# Editing a nanobody against a heavy-metal chelation domain-containing protein

The surface this nanobody covers is mostly helical, with positively charged arginines beside small nonpolar side chains and a hydrophobic patch nearby. It belongs to a heavy-metal chelation domain-containing protein from Thermodesulfobacteriota. Nothing here is measured: structures and outcomes alike are computed predictions.

Target sequence: MTRRTAEPDGMFGRLQARLDVRLAAAGHRDVGVRVETAPERWPGIACLGPVPARFVLRARVGEAEGFCVSPLAVRYEGPLGDLARRPAEVPAERARLLAAINAYLAWRRELVVAPRLCSVAGTAACAAQFAERYGPGGGPPCACLVGTHSCLYEALSTVRPLICLGERSALTDLPEAVGRCRTVLVGAGGLVQGVWDRVGPRLAPGTRVVAYGVGIAGAARLLGWEHHCPEA

Starting nanobody: QVQLVESGGGLVQAGGSLRLSCVVSGSTISNNDMGWYRQAPGKQRELVAAIDSEGITAYVDSVKGRFTISKDNAKKTVYLQMNSLKPEDTADYFCNLDEMGPGSREVWGQGTQVTVSS

Structure prediction before any mutation:
Amino acid sequence: MTRRTAEPDGMFGRLQARLDVRLAAAGHRDVGVRVETAPERWPGIACLGPVPARFVLRARVGEAEGFCVSPLAVRYEGPLGDLARRPAEVPAERARLLAAINAYLAWRRELVVAPRLCSVAGTAACAAQFAERYGPGGGPPCACLVGTHSCLYEALSTVRPLICLGERSALTDLPEAVGRCRTVLVGAGGLVQGVWDRVGPRLAPGTRVVAYGVGIAGAARLLGWEHHCPEA
Amino acid sequence: QVQLVESGGGLVQAGGSLRLSCVVSGSTISNNDMGWYRQAPGKQRELVAAIDSEGITAYVDSVKGRFTISKDNAKKTVYLQMNSLKPEDTADYFCNLDEMGPGSREVWGQGTQVTVSS
């Protein structure tokens, strides 16, 4: 029986498998990780749009840290191997896993992006740099944003047509919308909320995908995705 | 389209050896992660061994020292040498290719049965 159906092996199943292979290869399944809600406010959270309470998760592996925004406060303390093999079925569990991946890969010195929380001004500046890089003359006339990012949407929409694909985008609309976009920008929210599982299989060949921000950095590394964080 | 064709399974006495092969068509294996997984009746599929694009290998503890994963990039083939087989190794063995990059997919073979009799 093959596992090629789209439902059983979503993005997070692939991420968990890749993490577990890395842990087994290095003998790190028993390395501890602690994930908790960071006490710091993230000023850039305003760019993620008006949603019910948002939390910044901080993961630690040794002295290394990793962050991801979550819709709910969650925690974990224990072996990385156990977290890698535990299904991540809801957004908060997915955000926890992303934070842990970020901390582990930072601990391994495999990430170039320093773990930090951007200011409001820094987040807006990053969005403007994205608009400059991916705006006029940057490729096809349409780009897709996967996940919610109001600052990036605002910056890019002044310079090119955009399609935004969120958690409520209808599946019947996705094939045509995705087929028109040859540049796709995706943040951690697009993975956490399950939007990517609906978008990725429908990409046209040659579509450029760019992961944005610090929350997705570790996943992008594990998946071989282009990652851009202008302040890195 | 990417396809994986496994071979080498069968019935073997405890203490014996088998070599599984997985031939890949429609892709290269040099830039992708490859692995062997197994599933015993009533159990979840589990990692057995993996080899990444850089040749780094991983094994689960229960097979370390007994099993060896390797690849031949020119032949597009991944191998699993299984020595000192135990009845606990009885399972369906599946080859896996996990393509890198956006829009890529995970591809599985059909599986090959390994039965280790005592």

Numbering runs sequentially along each chain, without an antibody scheme. The binder's CDR2 loop lies over target V21, A24 and A25, while CDR3 meets target R14 and R18 and the patch formed by target V209, L223 and W225. Each mutant edits the parent sequence, meaning the best binder so far.

Mutant 1. Here D98→E/G101→P/S104→P/E106→F is examined, and predicted binding is diminished. In the parent, binder D98 forms salt bridges with target R14 and R18, and binder G101 and S104 hydrogen-bond to target L223 and R14, respectively. The mutant has no reliable pose. Proline restricts the backbone and lacks an amide hydrogen, which may outweigh any relief from removing binder E106's negative charge near target D9.

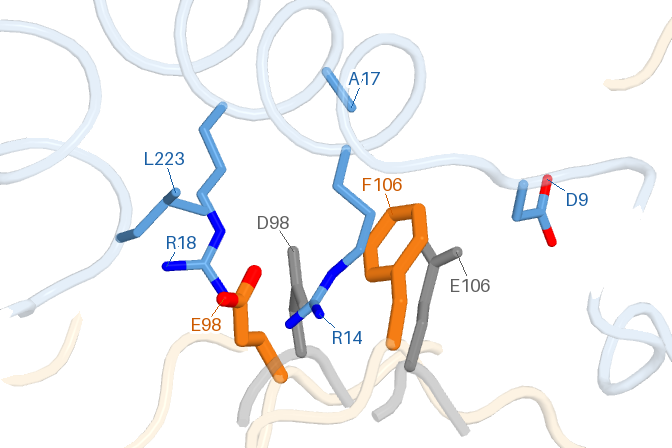
E106→F and D98→E are laid onto the parent's pose near target D9, R14 and R18, with old side chains gray, new ones orange and target residues blue. Throughout, dashed lines are the polar contacts of just the one model drawn; the text goes by what most predictions agree on, which may be fewer bonds.

Mutant 2. With E99→S/G101→E/G103→E/S104→D in place, modelled binding is weaker than for the parent sequence. Binder positions 99, 101 and 104 originally hydrogen-bond to the target through their backbone, and the mutant cannot be placed with confidence. Acids might seem suited to an arginine-rich surface, but replacing glycines may cost the loop the shape those bonds require.

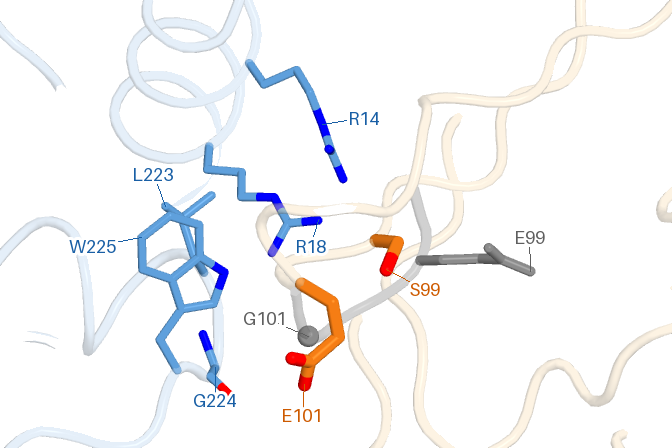
G101→E and E99→S are overlaid on the parent's pose beside target R14, R18 and L223.

Mutant 3. For A50→F/A58→V/E99→W/P102→I, the model expects binding to fall. The parent's A50 and A58 fit against the target helix carrying V21, and its P102 rests on target V209 and W225. The new contacts are uncertain. Every replacement is larger, so crowding is a plausible cause, even where hydrophobic chemistry matches the surface.

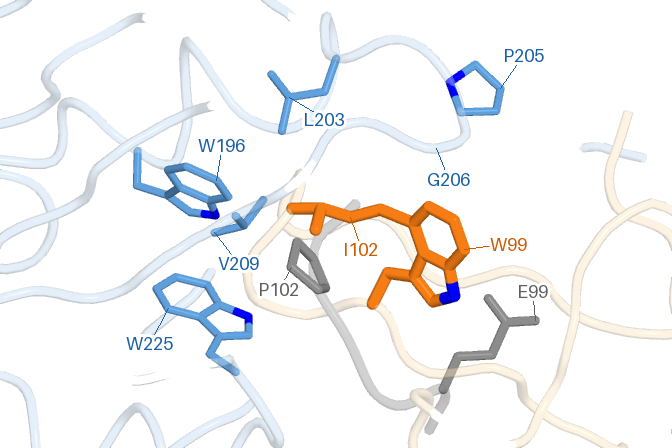
P102→I and E99→W are shown with target W196, V209 and W225.

Mutant 4. Under Y59→W/D98→S, predicted binding is worse. Binder Y59 only grazes target A24, whereas binder D98 pairs with target R14 and R18 through a charge that serine lacks. That loss is the likelier cause, although no dependable pose emerges and the tryptophan may contribute.

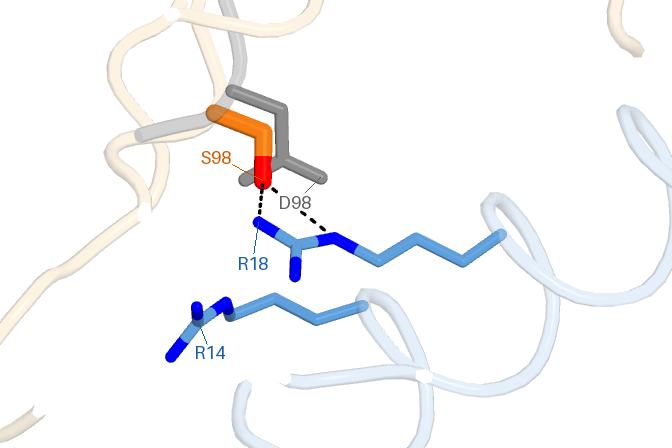
D98→S is shown with target R14 and R18.

Mutant 5. Predicted binding after D52→L/M100→E: greatly improved. Binder D52 has no stable contact, but leucine there packs against target V21, plausibly extending the nonpolar contact around it. At binder position 100, methionine's packing on target L223 gives way to a glutamate that only brushes target R18, L223 and G224. The edits' contributions cannot be separated, and both enter the parent sequence.

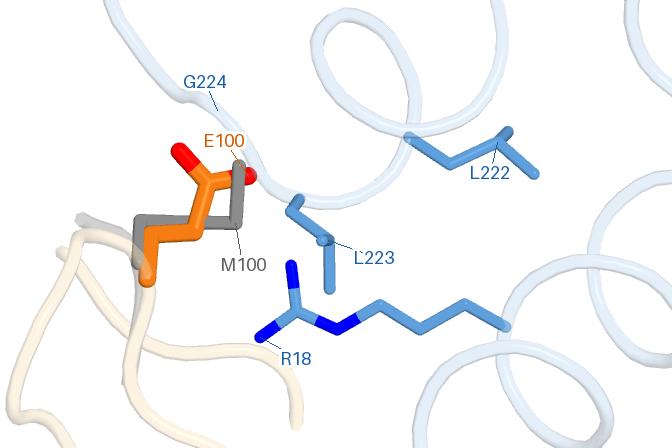
M100→E is shown with target R18, L223 and G224.

Mutant 6. Here M34→V/E54→D/I56→R/S104→G is examined, and computed binding is enhanced. Binder positions 34 and 54 make no lasting contact before or after. Binder G104 keeps the backbone hydrogen bond to target R14 while losing serine's side-chain bond. Binder R56 replaces a light touch on target A25 with a seemingly unfavorable charge near target R22 and R108. The benefit may be indirect: binder D33 gains salt bridges to target R18 and R22, and binder L52 now also packs against target R22. This becomes the parent sequence, in which binder E100 also pairs with target R18 and R22.

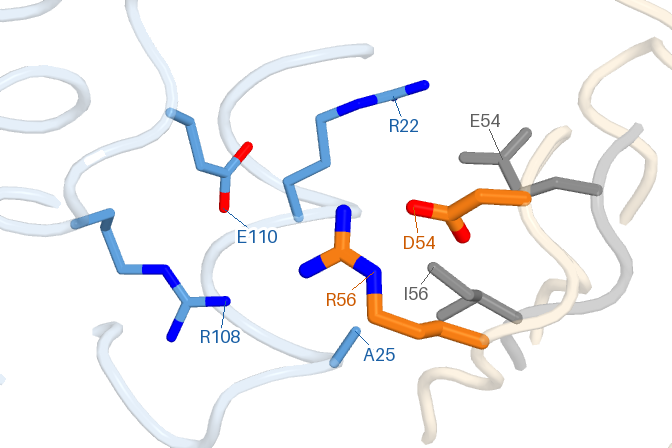
I56→R and E54→D are shown with target R22, A25 and R108.

Mutant 7. With R56→I/A58→G in place, binding is predicted to be weaker than for the parent sequence. Isoleucine removes the like-charge pairing, but glycine loses alanine's close fit on target V21, A24 and A25. Target R22 also loses binder D33 and E100 as salt-bridge partners while gaining binder D54. The missing methyl group, the rearranged charges or both may outweigh new packing elsewhere.

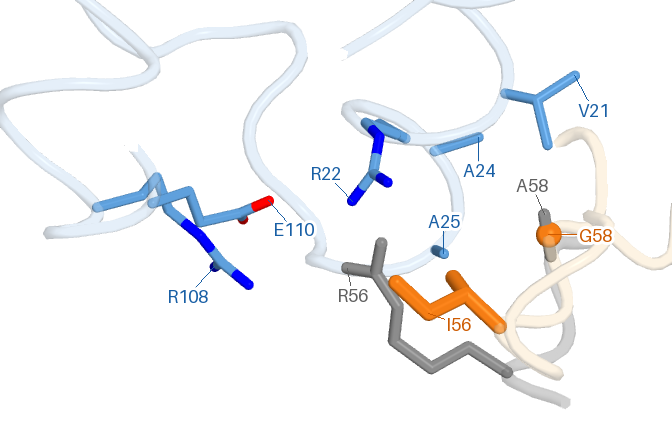
A58→G and R56→I are shown with target V21, R22, A24, A25 and R108.

Mutant 8. For Y59→Q/E99→D/G101→P/P102→E, the model expects binding to fall sharply. It finds no trustworthy pose, so the parent's contacts are the only guide. Proline at binder position 101 may disturb the backbone bond to target L223, and glutamate at 102 would bring a charge against nonpolar target V209 and W225.

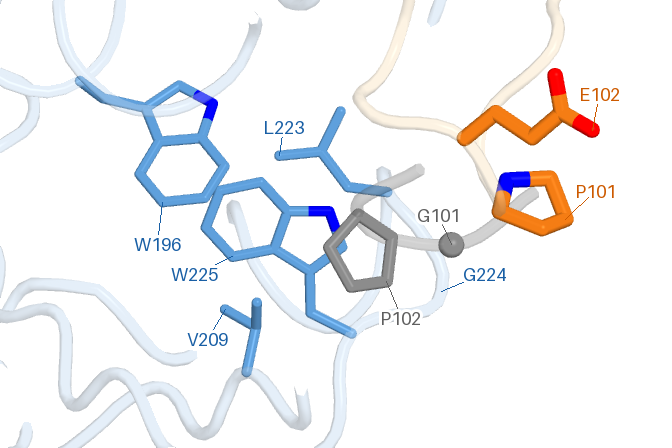
P102→E and G101→P are laid onto the parent's pose near target V209, L223 and W225.

Mutant 9. Under D33→L/A58→Y/D98→N/P102→S, modelled binding is far worse. The edits remove acids that pair with target R14, R18 and R22, put a large ring where alanine fits the helix, and make binder position 102 polar. Asparagine resembles aspartate in shape but cannot form a salt bridge. With the pose unresolved, any of these changes could be responsible.

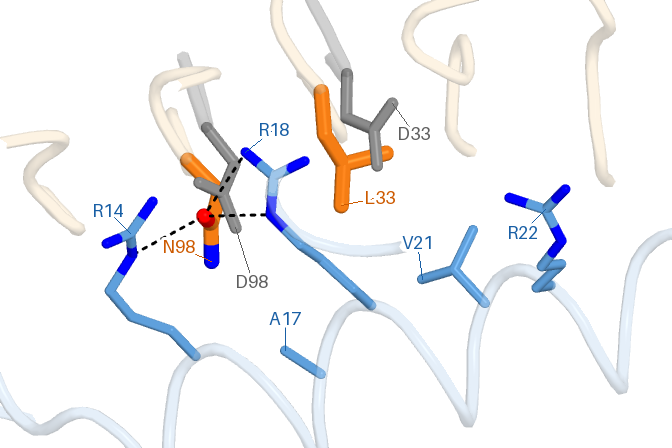
D98→N and D33→L are shown with target R14, R18 and R22.

Mutant 10. Predicted binding after N31→T/G103→A: essentially unchanged. Neither binder position holds a steady target contact in either form, which may explain the tolerance. Target R18 loses its salt bridge with binder D33 and a backbone hydrogen bond with binder D98, suggesting that these are dispensable. The parent sequence stays.

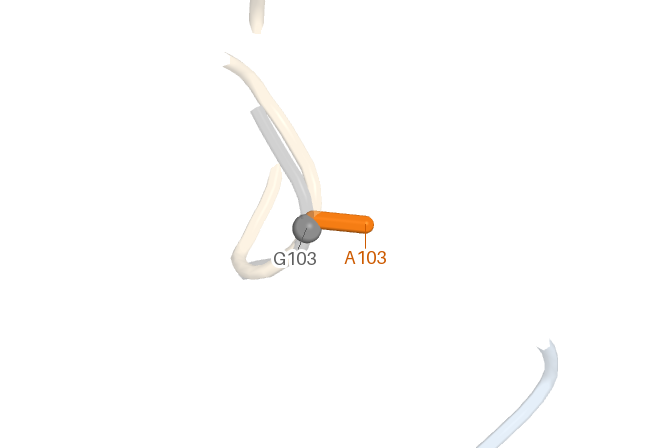
G103→A is shown with no target residue near enough to draw.

Mutant 11. Here L52→E/D98→Y/G101→I/P102→I is examined, and predicted binding is greatly diminished. No convincing pose results. The chemistry appears mismatched: an acid replaces the leucine lying on target V21, while an uncharged ring replaces the acid serving target R14 and R18. The branched isoleucines may also distort the loop beside target L223 and W225.

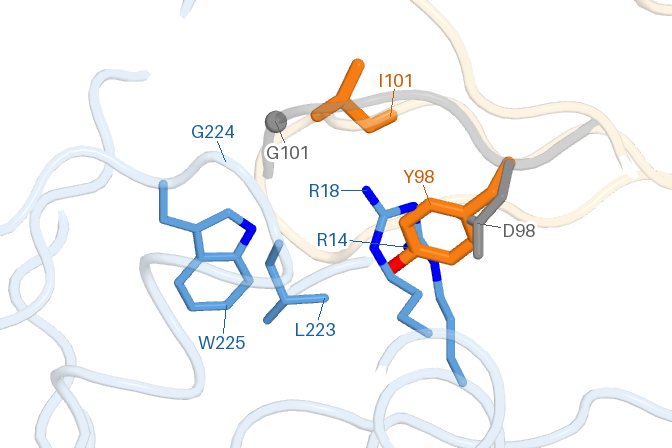
D98→Y and G101→I are overlaid on the parent's pose beside target R14, R18 and L223.

Mutant 12. With D33→I/T57→S/D98→E/P102→E in place, computed binding is much weaker than for the parent sequence. The mutant's placement is uncertain. Isoleucine cannot keep binder D33's salt bridges, and glutamate seems a poor partner for target V209 and W225. D98→E preserves charge but lengthens the side chain, which might misalign it with target R14 and R18, though neither this mutant nor mutant 1 isolates that effect.

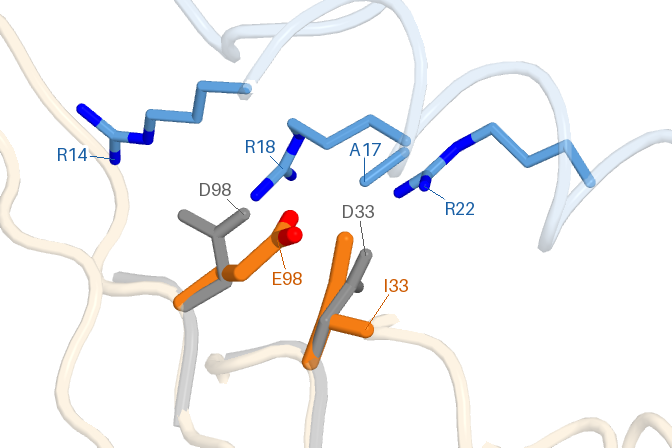
D98→E and D33→I are laid onto the parent's pose near target R14, R18 and R22.

Mutant 13. For A58→F/D98→A/G104→D/R105→W, the model expects binding to drop steeply. Without a reliable pose, the reasons are inferred: phenylalanine may crowd target V21, A24 and A25, and alanine forfeits binder D98's salt bridges. Binder G104 hydrogen-bonds to target R14 and binder R105 skims it, so replacing them could further unsettle that region.

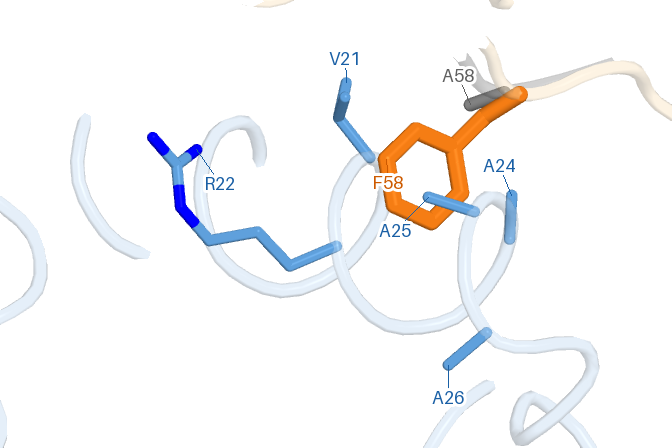
A58→F is overlaid on the parent's pose beside target V21, A24 and A25.

Mutant 14. Under L52→I/Y59→F, predicted binding is about the same. Isoleucine packs against target V21 and R22 as leucine does, and phenylalanine keeps tyrosine's faint contact with target A24. Neither the exact branching nor the hydroxyl seems important. The edits are not carried forward.

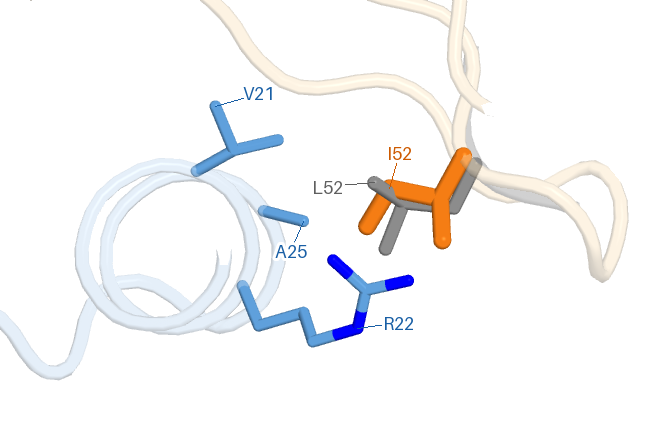
L52→I is shown with target V21, R22 and A25.

Mutant 15. Modelled binding after D33→S/T57→F: roughly unchanged. Serine gives up the salt bridges to target R18 and R22, and binder position 57 still only grazes target A25. Binder E100 also loses target R22, and binder D98 its backbone bond to target R18. A new backbone bond between binder R105 and target R14 may compensate, but the contacts do not fully explain the result. The parent sequence stays.

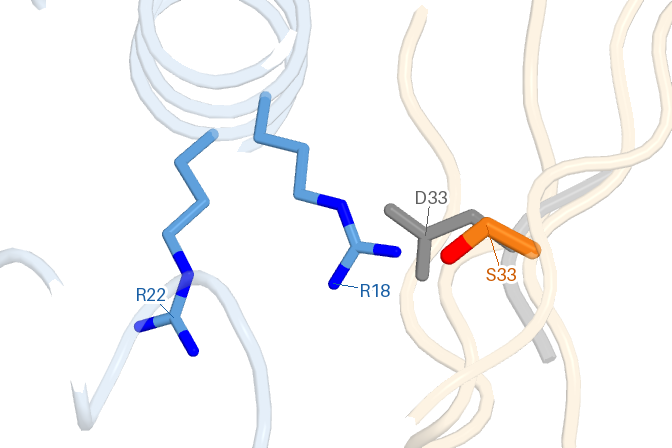
D33→S is shown with target R18 and R22.

The best design overall is mutant 6, which carries M34→V/D52→L/E54→D/I56→R/M100→E/S104→G and has a confidently modelled interface. It is predicted to bind far better than the starting nanobody.

Final sequence: QVQLVESGGGLVQAGGSLRLSCVVSGSTISNNDVGWYRQAPGKQRELVAAILSDGRTAYVDSVKGRFTISKDNAKKTVYLQMNSLKPEDTADYFCNLDEEGPGGREVWGQGTQVTVSS

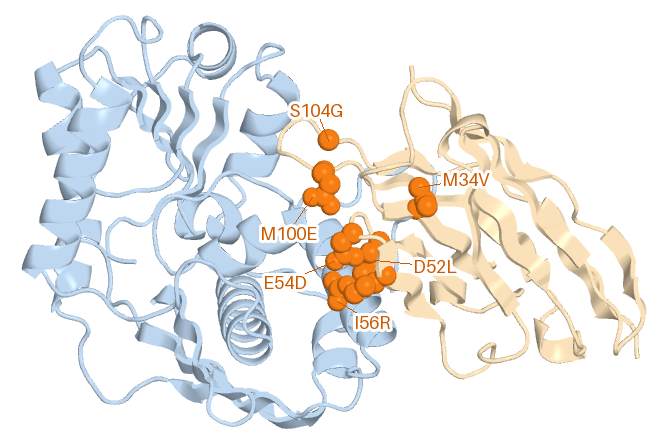
The whole final complex shows the target in pale blue, the binder in pale orange and the side chains that differ from the start as orange spheres.

Against target V21, A24 and A25, the predictions favor a close nonpolar fit: binder L47, alanines at 50 and 58, and leucine or isoleucine at 52. Against target R14, R18 and R22, they favor acids, with binder D98 retained and E100 alongside, while binder D33 appears replaceable. They also favor preserving CDR3's shape, so that the backbones of binder E99 and G104 reach target R14, binder G101 bonds to target L223, and binder P102 rests on target V209 and W225.

The binder changes to avoid are replacing D98, G101 or P102, and making A58 either larger or smaller. Every mutant that does so is predicted to bind worse, although each carries other edits too, so these preferences rest on recurring patterns rather than isolated tests.